Target, a DUF1877 family protein from Actinomycetes: MSTIVEFFVAPGHETAASVVAGGPGRAFESLEYGNFDAEEALIEWEGIVTGRSFGELVDAGVPEAVAEAGDWEGPVVLAVSRALQDALAAADASRLAEIGEAWIRERAADGEVFDHEIVTEILGGLARLARGIGGRGGYRVYCWTA

Starting binder, a 69-residue minibinder: SSASSAEERLRRRMRRKLDDYLADSGFSAAGLSSRFRDYLFEHFLDFLETGDFEAFLEKFEKVKRNFKR

Modelled complex:
């Protein structure tokens, strides 16, 4: 296993940035996954839910890097965009399955094979975090990855 | 496809030039997914057309952390 991915909820960028060195730990509502490129995934998932191209999203700065520790290979905290967060919070199980299958197809076209059940677990967990915000102003979903 | 074989050869040559630039800068093209590599390539082609190397470097900086070593 070469990559750790933690999605977590925090009340804003400053608080989310504070975890960059060691991750959100138990101080934050969080879910831990691994073995995928979270930044690439966040771009691709947003592309699926919005119809925007990969390049358009990269040019727009998606996902926003809220903090980086060290050089370009250290841990990073990314903000899940509001568009993606809102789409996941609103998605029922059928919609989450559609998003997951579209992403599996995109990754397969790039030569990566993802287990459907693992993808369902990741997207379902992320959707649960997004729904759990419940309209609390300023709160967002973030991603710590190392 | 509507692309000619001459256009295909030109694009392959330009991809090799980009890969060489990345290698000279310490970055392997193999360490970047095809999605990010295609992104860089289109901006490299923009640089070749416009002469704006600074704009290309800004795009390169956007994807540096996506390289695997």
């Amino acid at each position: 296993m070469s990559t750790i991915v933690e999605f977590f909820v925090a009340p804003g960028h400053e608080t989310a940035a504070s975890v960059v060195a060691g991750g959100p730990g138990r101080a934050f509502e969080s879910l831990e996954y691994g073995n995928f490129d979270a930044e690439e995934a966040l771009i691709e998932w947003e592309g699926i839910v919005t119809g925007r191209s990969f390049g358009e999203l990269v040019d727009a700065g998606v996902p926003e890097a809220v903090a980086e520790a060290g050089d370009w290979e250290g841990p990073v905290v990314l903000a899940v965009s509001r568009a993606l967060q809102d789409a996941l919070a609103a998605a029922d199980a059928s919609r989450l399955a559609e998003i997951g299958e579209a992403w599996i197809r995109e990754r397969a076209a790039d030569g990566e094979v993802f287990d459907h059940e693992i993808v369902t677990e990741i997207l379902g967990g992320l959707a649960r975090l997004a729904r759990g915000i419940g309209g609390r102003g300023g709160y967002r979903v973030y991603c710590w990855t190392a | 496809s509507s692309a000619s074989s001459a256009e295909e050869r030109l694009r392959r040559r330009m991809r090799r030039k980009l890969d060489d630039y990345l290698a000279d800068s310490g970055f392997s093209a193999a360490g970047l997914s095809s999605r990010f590599r295609d992104y860089l390539f289109e901006h490299f082609l923009d640089f070749l057309e416009t002469g704006d190397f600074e704009a290309f470097l800004e795009k390169f900086e956007k994807v540096k952390r996506n390289f695997k070593r």

The site was a strongly acidic surface. The target's E39, E40, E44, D59, E68, E106 and D110 lay among the hydrophobic I43, F54 and V58, with W72 and E73 on a loop. The binder faced it mainly with its second and third helices and adjoining loops. All structures and outcomes here were computed, and none was checked by experiment.

## Candidate 1: K62L

K62L scored about level with the starting design, which remained the baseline. The lysine, on helix 3, had only grazed the target's V58, D59 and G61, and leucine just brushed V58. With no salt bridge to lose, the charge was apparently dispensable.

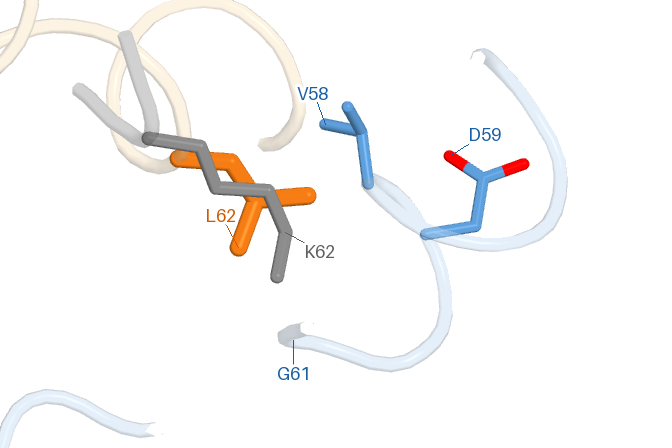
K62L near target V58, D59 and G61, with the old side chain gray, the new one orange and target residues blue. These views use one predicted model apiece and draw its polar contacts as dashes; the text goes by what most predictions agree on, which may be fewer bonds.

## Candidate 2: Y39P+K59E+R69F

Y39P+K59E+R69F was a far poorer predicted binder and was discarded. The binder's Y39 had rested against target G55 and V58 and hydrogen-bonded to D59. Its K59 had formed a salt bridge with that same aspartate, and its R69 had lain against target E73. The variant could not be placed reliably. Proline in helix 2 and a negative charge facing the aspartate were both plausible causes.

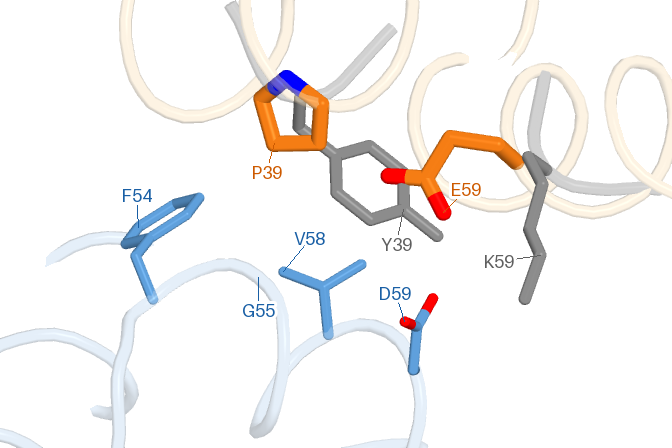
Y39P+K59E laid onto the earlier pose, with target F54, G55, V58 and D59.

## Candidate 3: F36V+K59E

F36V+K59E scored far below the baseline and was dropped too. The binder's F36, on helix 2, had packed against target E40, I43 and F54, and no trustworthy pose emerged with valine there. K59E had now appeared in both failures, making repulsion from target D59 a suspect, though the loss of the aromatic ring could also have mattered.

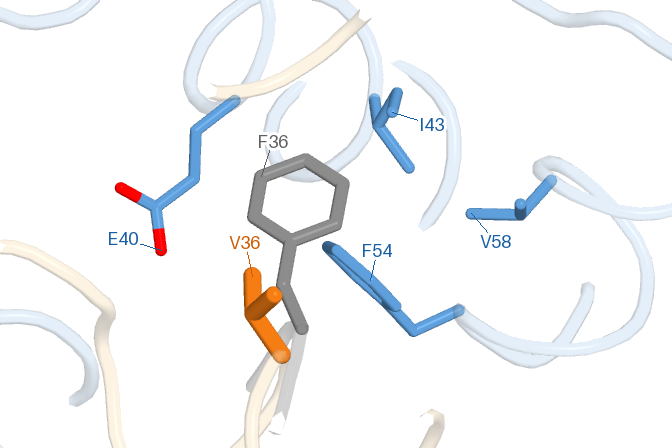
F36V beside target E40, I43, F54 and V58.

## Candidate 4: F36V+N66L

F36V+N66L was a better predicted binder and became the baseline. Valine kept only the contact with target F54. On helix 3, the asparagine's hydrogen bond to target E39 gave way to leucine packing against E39 and E40, presumably along their nonpolar stems. The binder's R35 also traded a salt bridge with target E106 for one with D110, and its K62 settled against target V58.

Neither replacement could take sole credit, but valine was tolerated in this setting, which added to the suspicion on K59E.

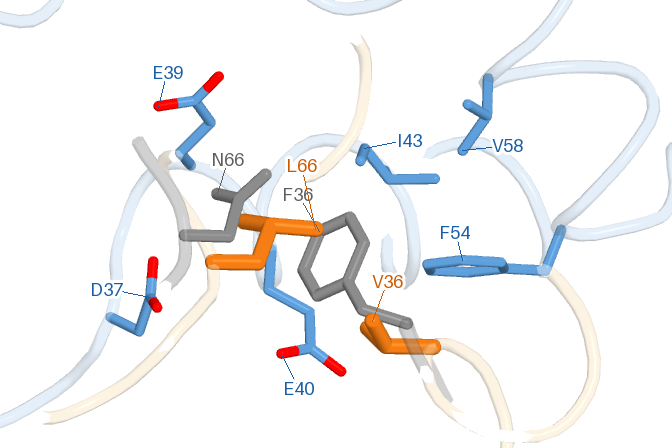
F36V+N66L with target D37, E39, E40, I43, F54 and V58.

## Candidate 5: Y39H+R69K

Y39H+R69K was predicted to be very harmful and was not kept. No dependable complex was modelled. The binder's R69 had been only loosely touching target M1 and E73, and lysine preserved its charge. Y39H seemed the likelier cause, since the shorter histidine may not both cover target V58 and reach D59 as tyrosine had.

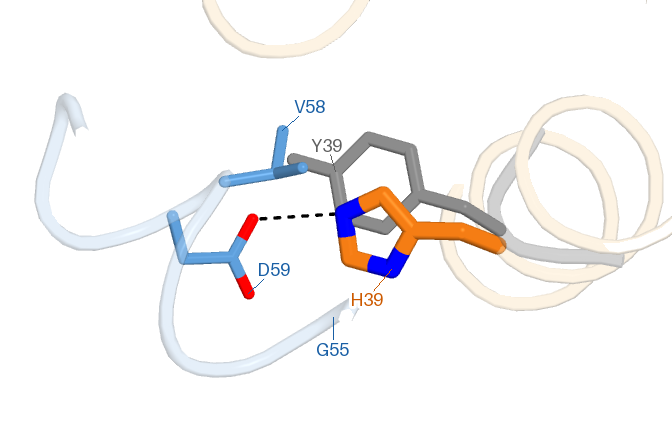
Y39H beside target G55, V58 and D59.

## Candidate 6: F27I+K68N

F27I+K68N was predicted to be harmless but no real gain, so the baseline stood. Both positions were in binder loops. Isoleucine lost the phenylalanine's contact with target W72, while the binder's F67 began packing on that tryptophan. Asparagine hydrogen-bonded to target E73, where lysine had had no stable partner. The gains and the loss may have cancelled.

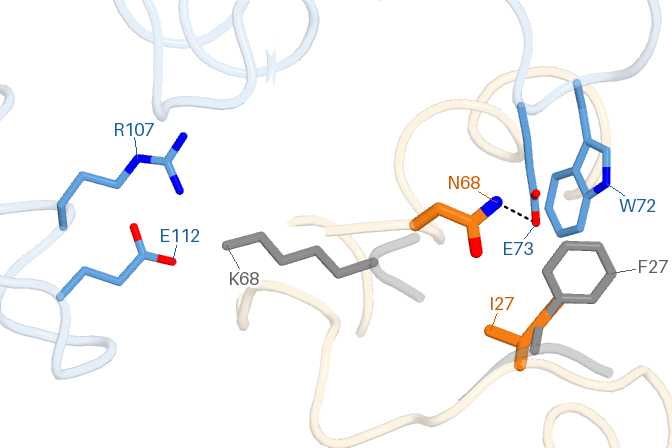
F27I+K68N with target W72, E73, R107 and E112.

## Candidate 7: K64T+L66G

With K64T+L66G, the design fell far below the baseline and was set aside. The binder's K64 had leaned on target W72 and its L66 on E39 and E40, but the variant had no reliable placement. Glycine removed a packing side chain altogether, and both new residues are weaker helix formers, so the end of helix 3 may also have loosened.

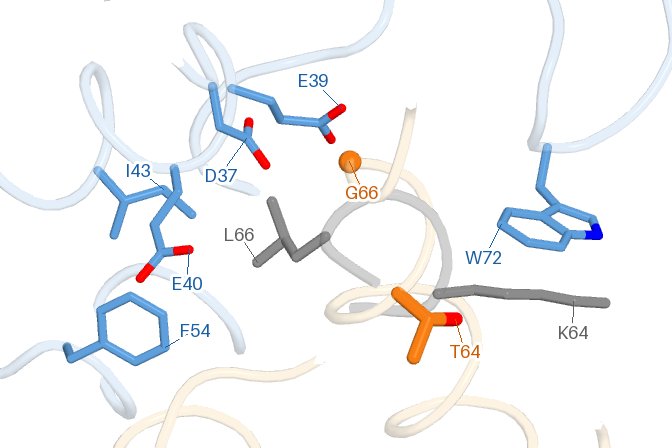
K64T+L66G laid onto the earlier pose, with target D37, E39, E40, I43, F54 and W72.

## Candidate 8: K59H+K62Y+R65I

K59H+K62Y+R65I made a much poorer predicted binder and was rejected. The binder's R65 had formed salt bridges with target E39 and E68 while packing on E39, W72 and V76. Isoleucine retained only W72. Histidine hardly reached target D59, and tyrosine packed on V58 but not D59.

The binder shifted, and its F27, V63 and K64 lost their contacts while its F67 landed on target E40 and I43. Stripping so much positive charge from helix 3 probably suited this acidic surface badly.

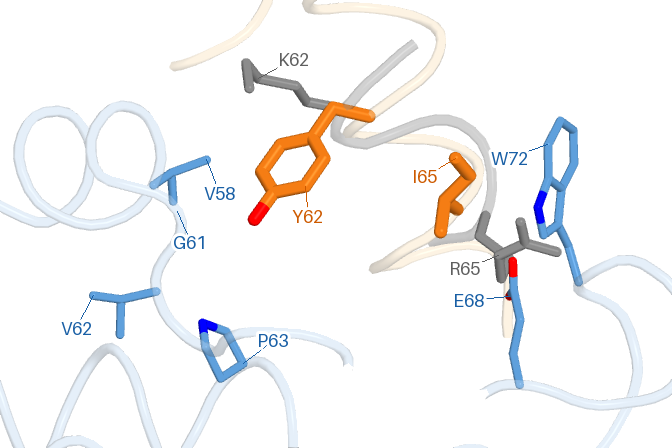
K62Y+R65I with the old binder laid onto the new pose, beside target V58, G61, V62, P63, E68 and W72.

## Candidate 9: H43F+K62L+R65Q

H43F+K62L+R65Q scored far below the baseline and went no further. The modelling found no convincing pose. The binder's H43 had only skimmed target D59, and K62L had been neutral in the starting design. That pointed tentatively to R65Q, since uncharged glutamine cannot form salt bridges with target E39 and E68.

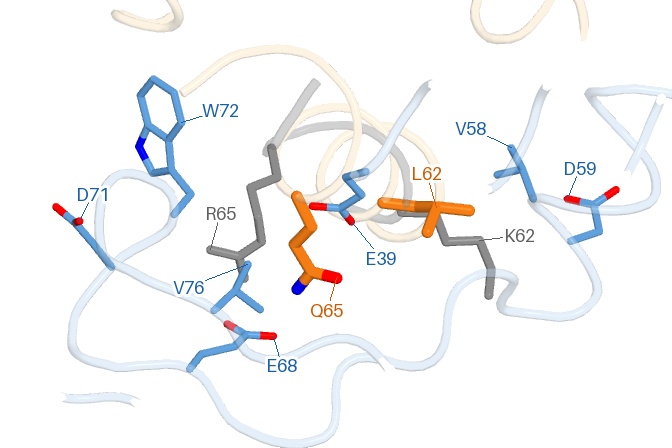
K62L+R65Q laid onto the earlier pose, with target E39, V58, D59, E68, D71, W72 and V76.

## Candidate 10: R35N

R35N was predicted to be helpful and became the new baseline. The arginine, on helix 2, had made salt bridges with target E40, E44 and D110, but it also sat close to the target's positive R107. Asparagine hydrogen-bonded to target E44 and E106 and still packed on F54. A compact, neutral side chain seemingly served this spot of mixed charge better, keeping polar contacts without the repulsion.

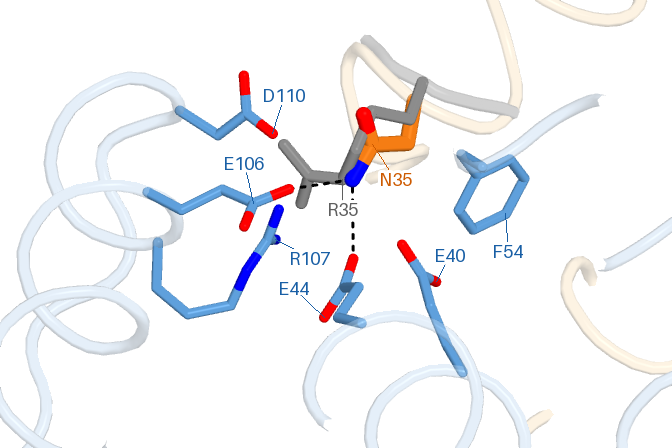
R35N among target E40, E44, F54, E106, R107 and D110.

## Candidate 11: L45I+K62L+F67Y

L45I+K62L+F67Y scored above the baseline and replaced it. Binder position 45, on helix 2, had no lasting target contact before or after. Leucine at 62 kept the lysine's packing on target V58, a natural hydrophobic partner, but not on D59. Tyrosine at 67 packed on target W72, which the phenylalanine had not steadily reached, and the binder's K68 gained a salt bridge with target E40.

Since K62L alone had been neutral earlier, the new loop contacts were an appealing explanation, but no variant isolated them.

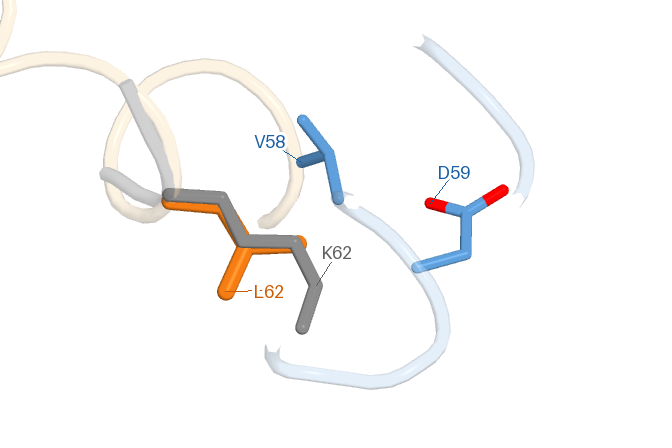
K62L beside target V58 and D59.

## Candidate 12: Y39F+R65A

Y39F+R65A was a far poorer predicted binder and was not adopted. Its placement on the target was unresolved. Phenylalanine lacked the hydroxyl with which the binder's Y39 had bonded to target D59, and alanine could replace neither the arginine's salt bridges with target E39 and E68 nor its packing on W72. Either loss might have been enough.

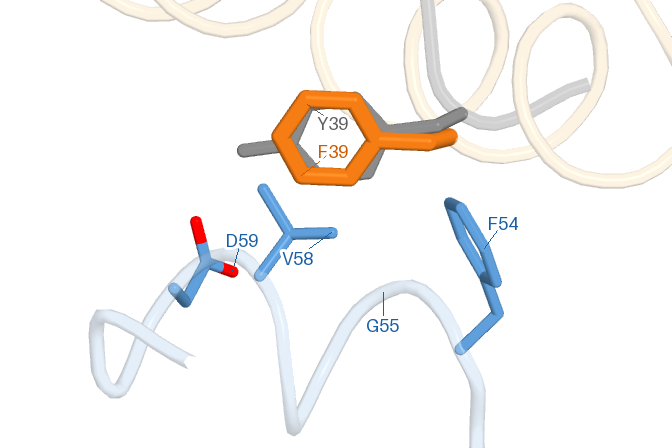
Y39F beside target F54, G55, V58 and D59.

## Candidate 13: F27L+R65F

F27L+R65F was predicted to do a great deal of harm, leaving the baseline in place. Leucine at 27 lost contact with target W72. Phenylalanine at 65 packed on target E39 but gave up W72 and the salt bridges, and the binder's K68 lost its own bridges to target D37 and E40. Since an earlier candidate had tolerated losing F27, R65F was the likelier cause, suggesting that bulk could not substitute for charge.

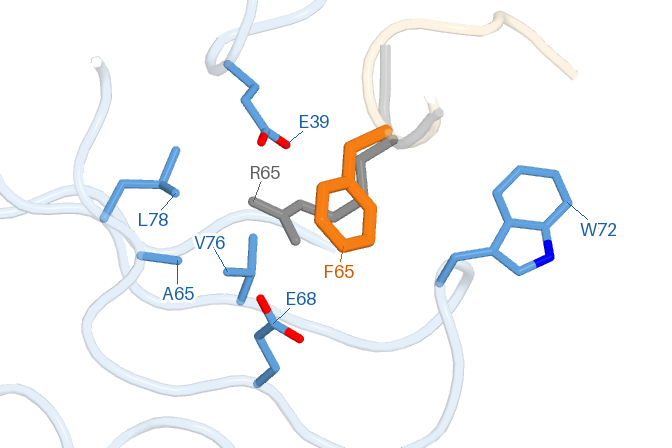
R65F with target E39, A65, E68, W72, V76 and L78.

## Candidate 14: R65D+R69Y

R65D+R69Y landed far below the baseline and was abandoned. Aspartate put a negative charge near target E68, formerly a salt-bridge partner. Tyrosine gave up the loop arginine's bridge to target E73 and merely grazed M1, and the binder's K68 again lost its bridges. Both replacements worked against the charge pairing here, so the damage may have been shared.

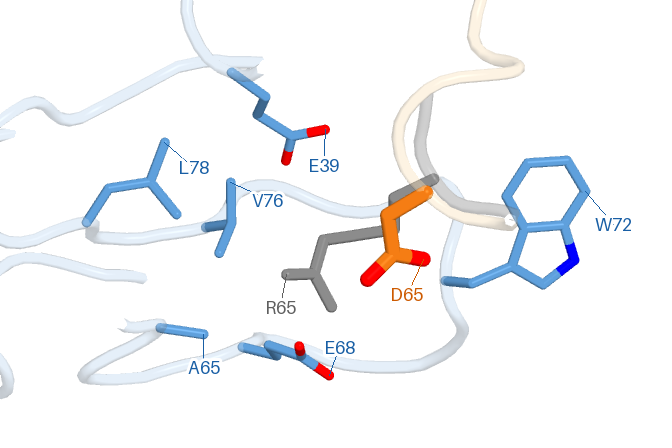
R65D with target E39, A65, E68, W72, V76 and L78.

## Candidate 15: L66H

On its own, L66H gave a much poorer predicted binder, so leucine stayed. Histidine still packed on target E39 and E40 and even added hydrogen bonds to D37 and E39. However, the binder's L62 and V63 came off target V58, and its R65 stopped packing on E39. Accommodating the polar ring may have cost helix 3 more than the new bonds returned.

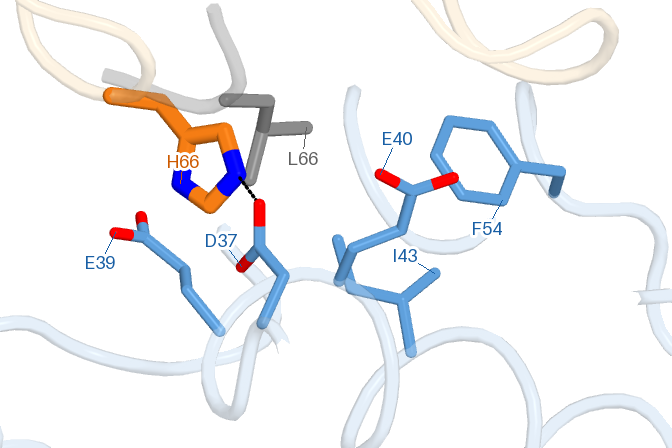
L66H with target D37, E39, E40, I43 and F54.

## Candidate 16: R12E

R12E scored much the same as the baseline and was not carried forward. Neither side chain at this helix 1 position made steady contact with the target, which probably explained why even a charge reversal mattered so little.

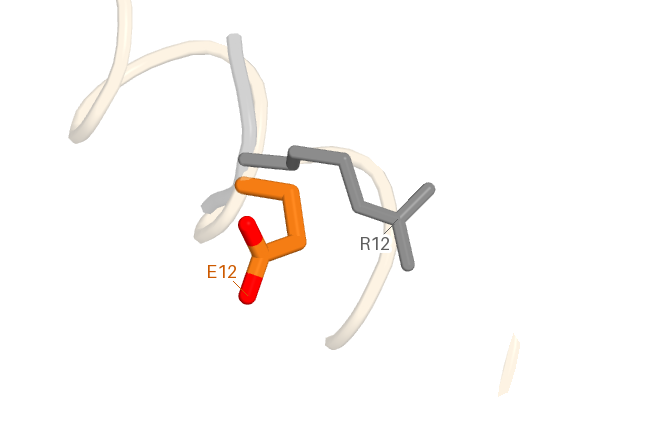
R12E, with no target residue close enough to draw.

## Candidate 17: E49A

E49A was predicted to be harmless, and the baseline was unchanged. Both glutamate and alanine at this helix 2 position stayed clear of the target. Removing a negative charge away from the interface brought no evident benefit.

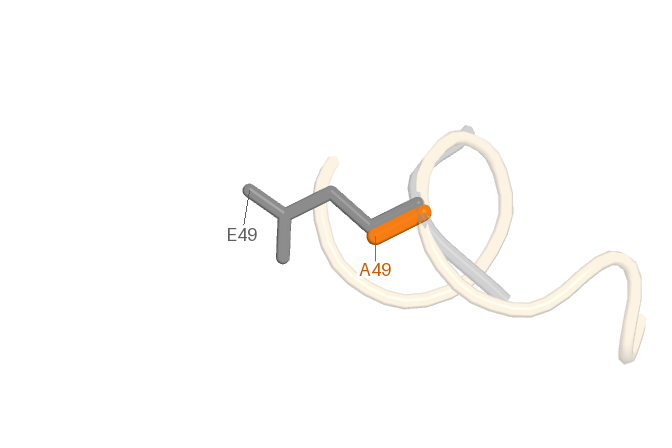
E49A, with no target residue near enough to show.

## Candidate 18: K59Q+L62V

K59Q+L62V scored below the baseline and was not retained. Glutamine only brushed target D59, where lysine had formed a salt bridge. The shorter valine scarcely reached target V58, and the binder's V63 lost its contact there too. Both charge and reach had been reduced, and their effects could not be separated.

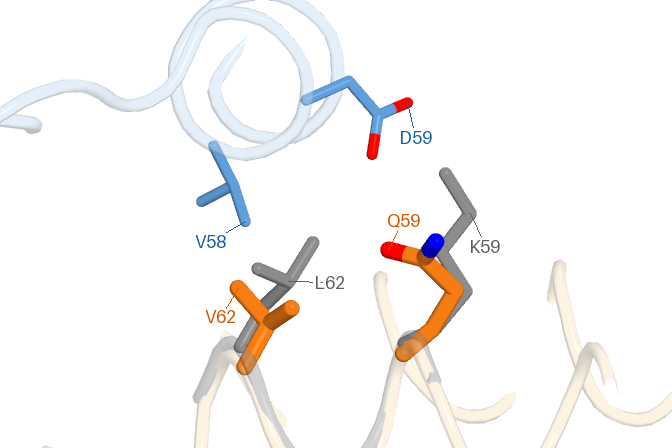
K59Q+L62V beside target V58 and D59.

## The final design

Candidate 11 was the best overall. It carried R35N+F36V+L45I+K62L+N66L+F67Y, scored far above the start and had a confidently predicted interface.

Final sequence: SSASSAEERLRRRMRRKLDDYLADSGFSAAGLSSNVRDYLFEHFIDFLETGDFEAFLEKFELVKRLYKR

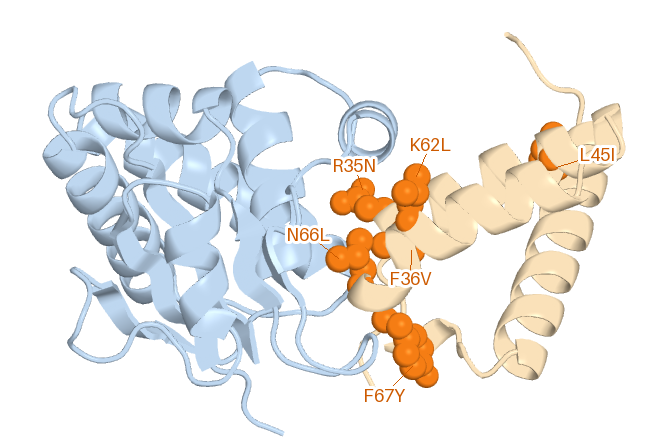
The final complex, with the target pale blue, the binder pale orange and side chains that differ from the start as orange spheres.

## What the target wanted

The predictions favored positive charge at specific binder positions: R65 between target E39 and E68, and K59 against target D59. They also favored the binder's Y39, whose ring covered target F54, G55 and V58 while its hydroxyl reached D59. Every candidate altering one of these three scored lower, although each carried other replacements too. Near target R107, neutral asparagine at binder position 35 was preferred to arginine.

Hydrophobic binder residues filled in around these, with V36 on target F54, L62 and V63 on V58, L66 along E39 and E40, and Y67 and F27 on W72. At the edges, the binder's S33 and S34 hydrogen-bonded to target E40 and D110, while its K68 paired with target D37 and E40 and its R69 with E73.

The predictions argued against acidic or uncharged residues at binder positions 59 and 65, against giving up tyrosine at 39, and against histidine or probably glycine at 66. Added salt bridges or hydrogen bonds were no sure gain if they came with a nearby like charge or cost the neighbors their packing.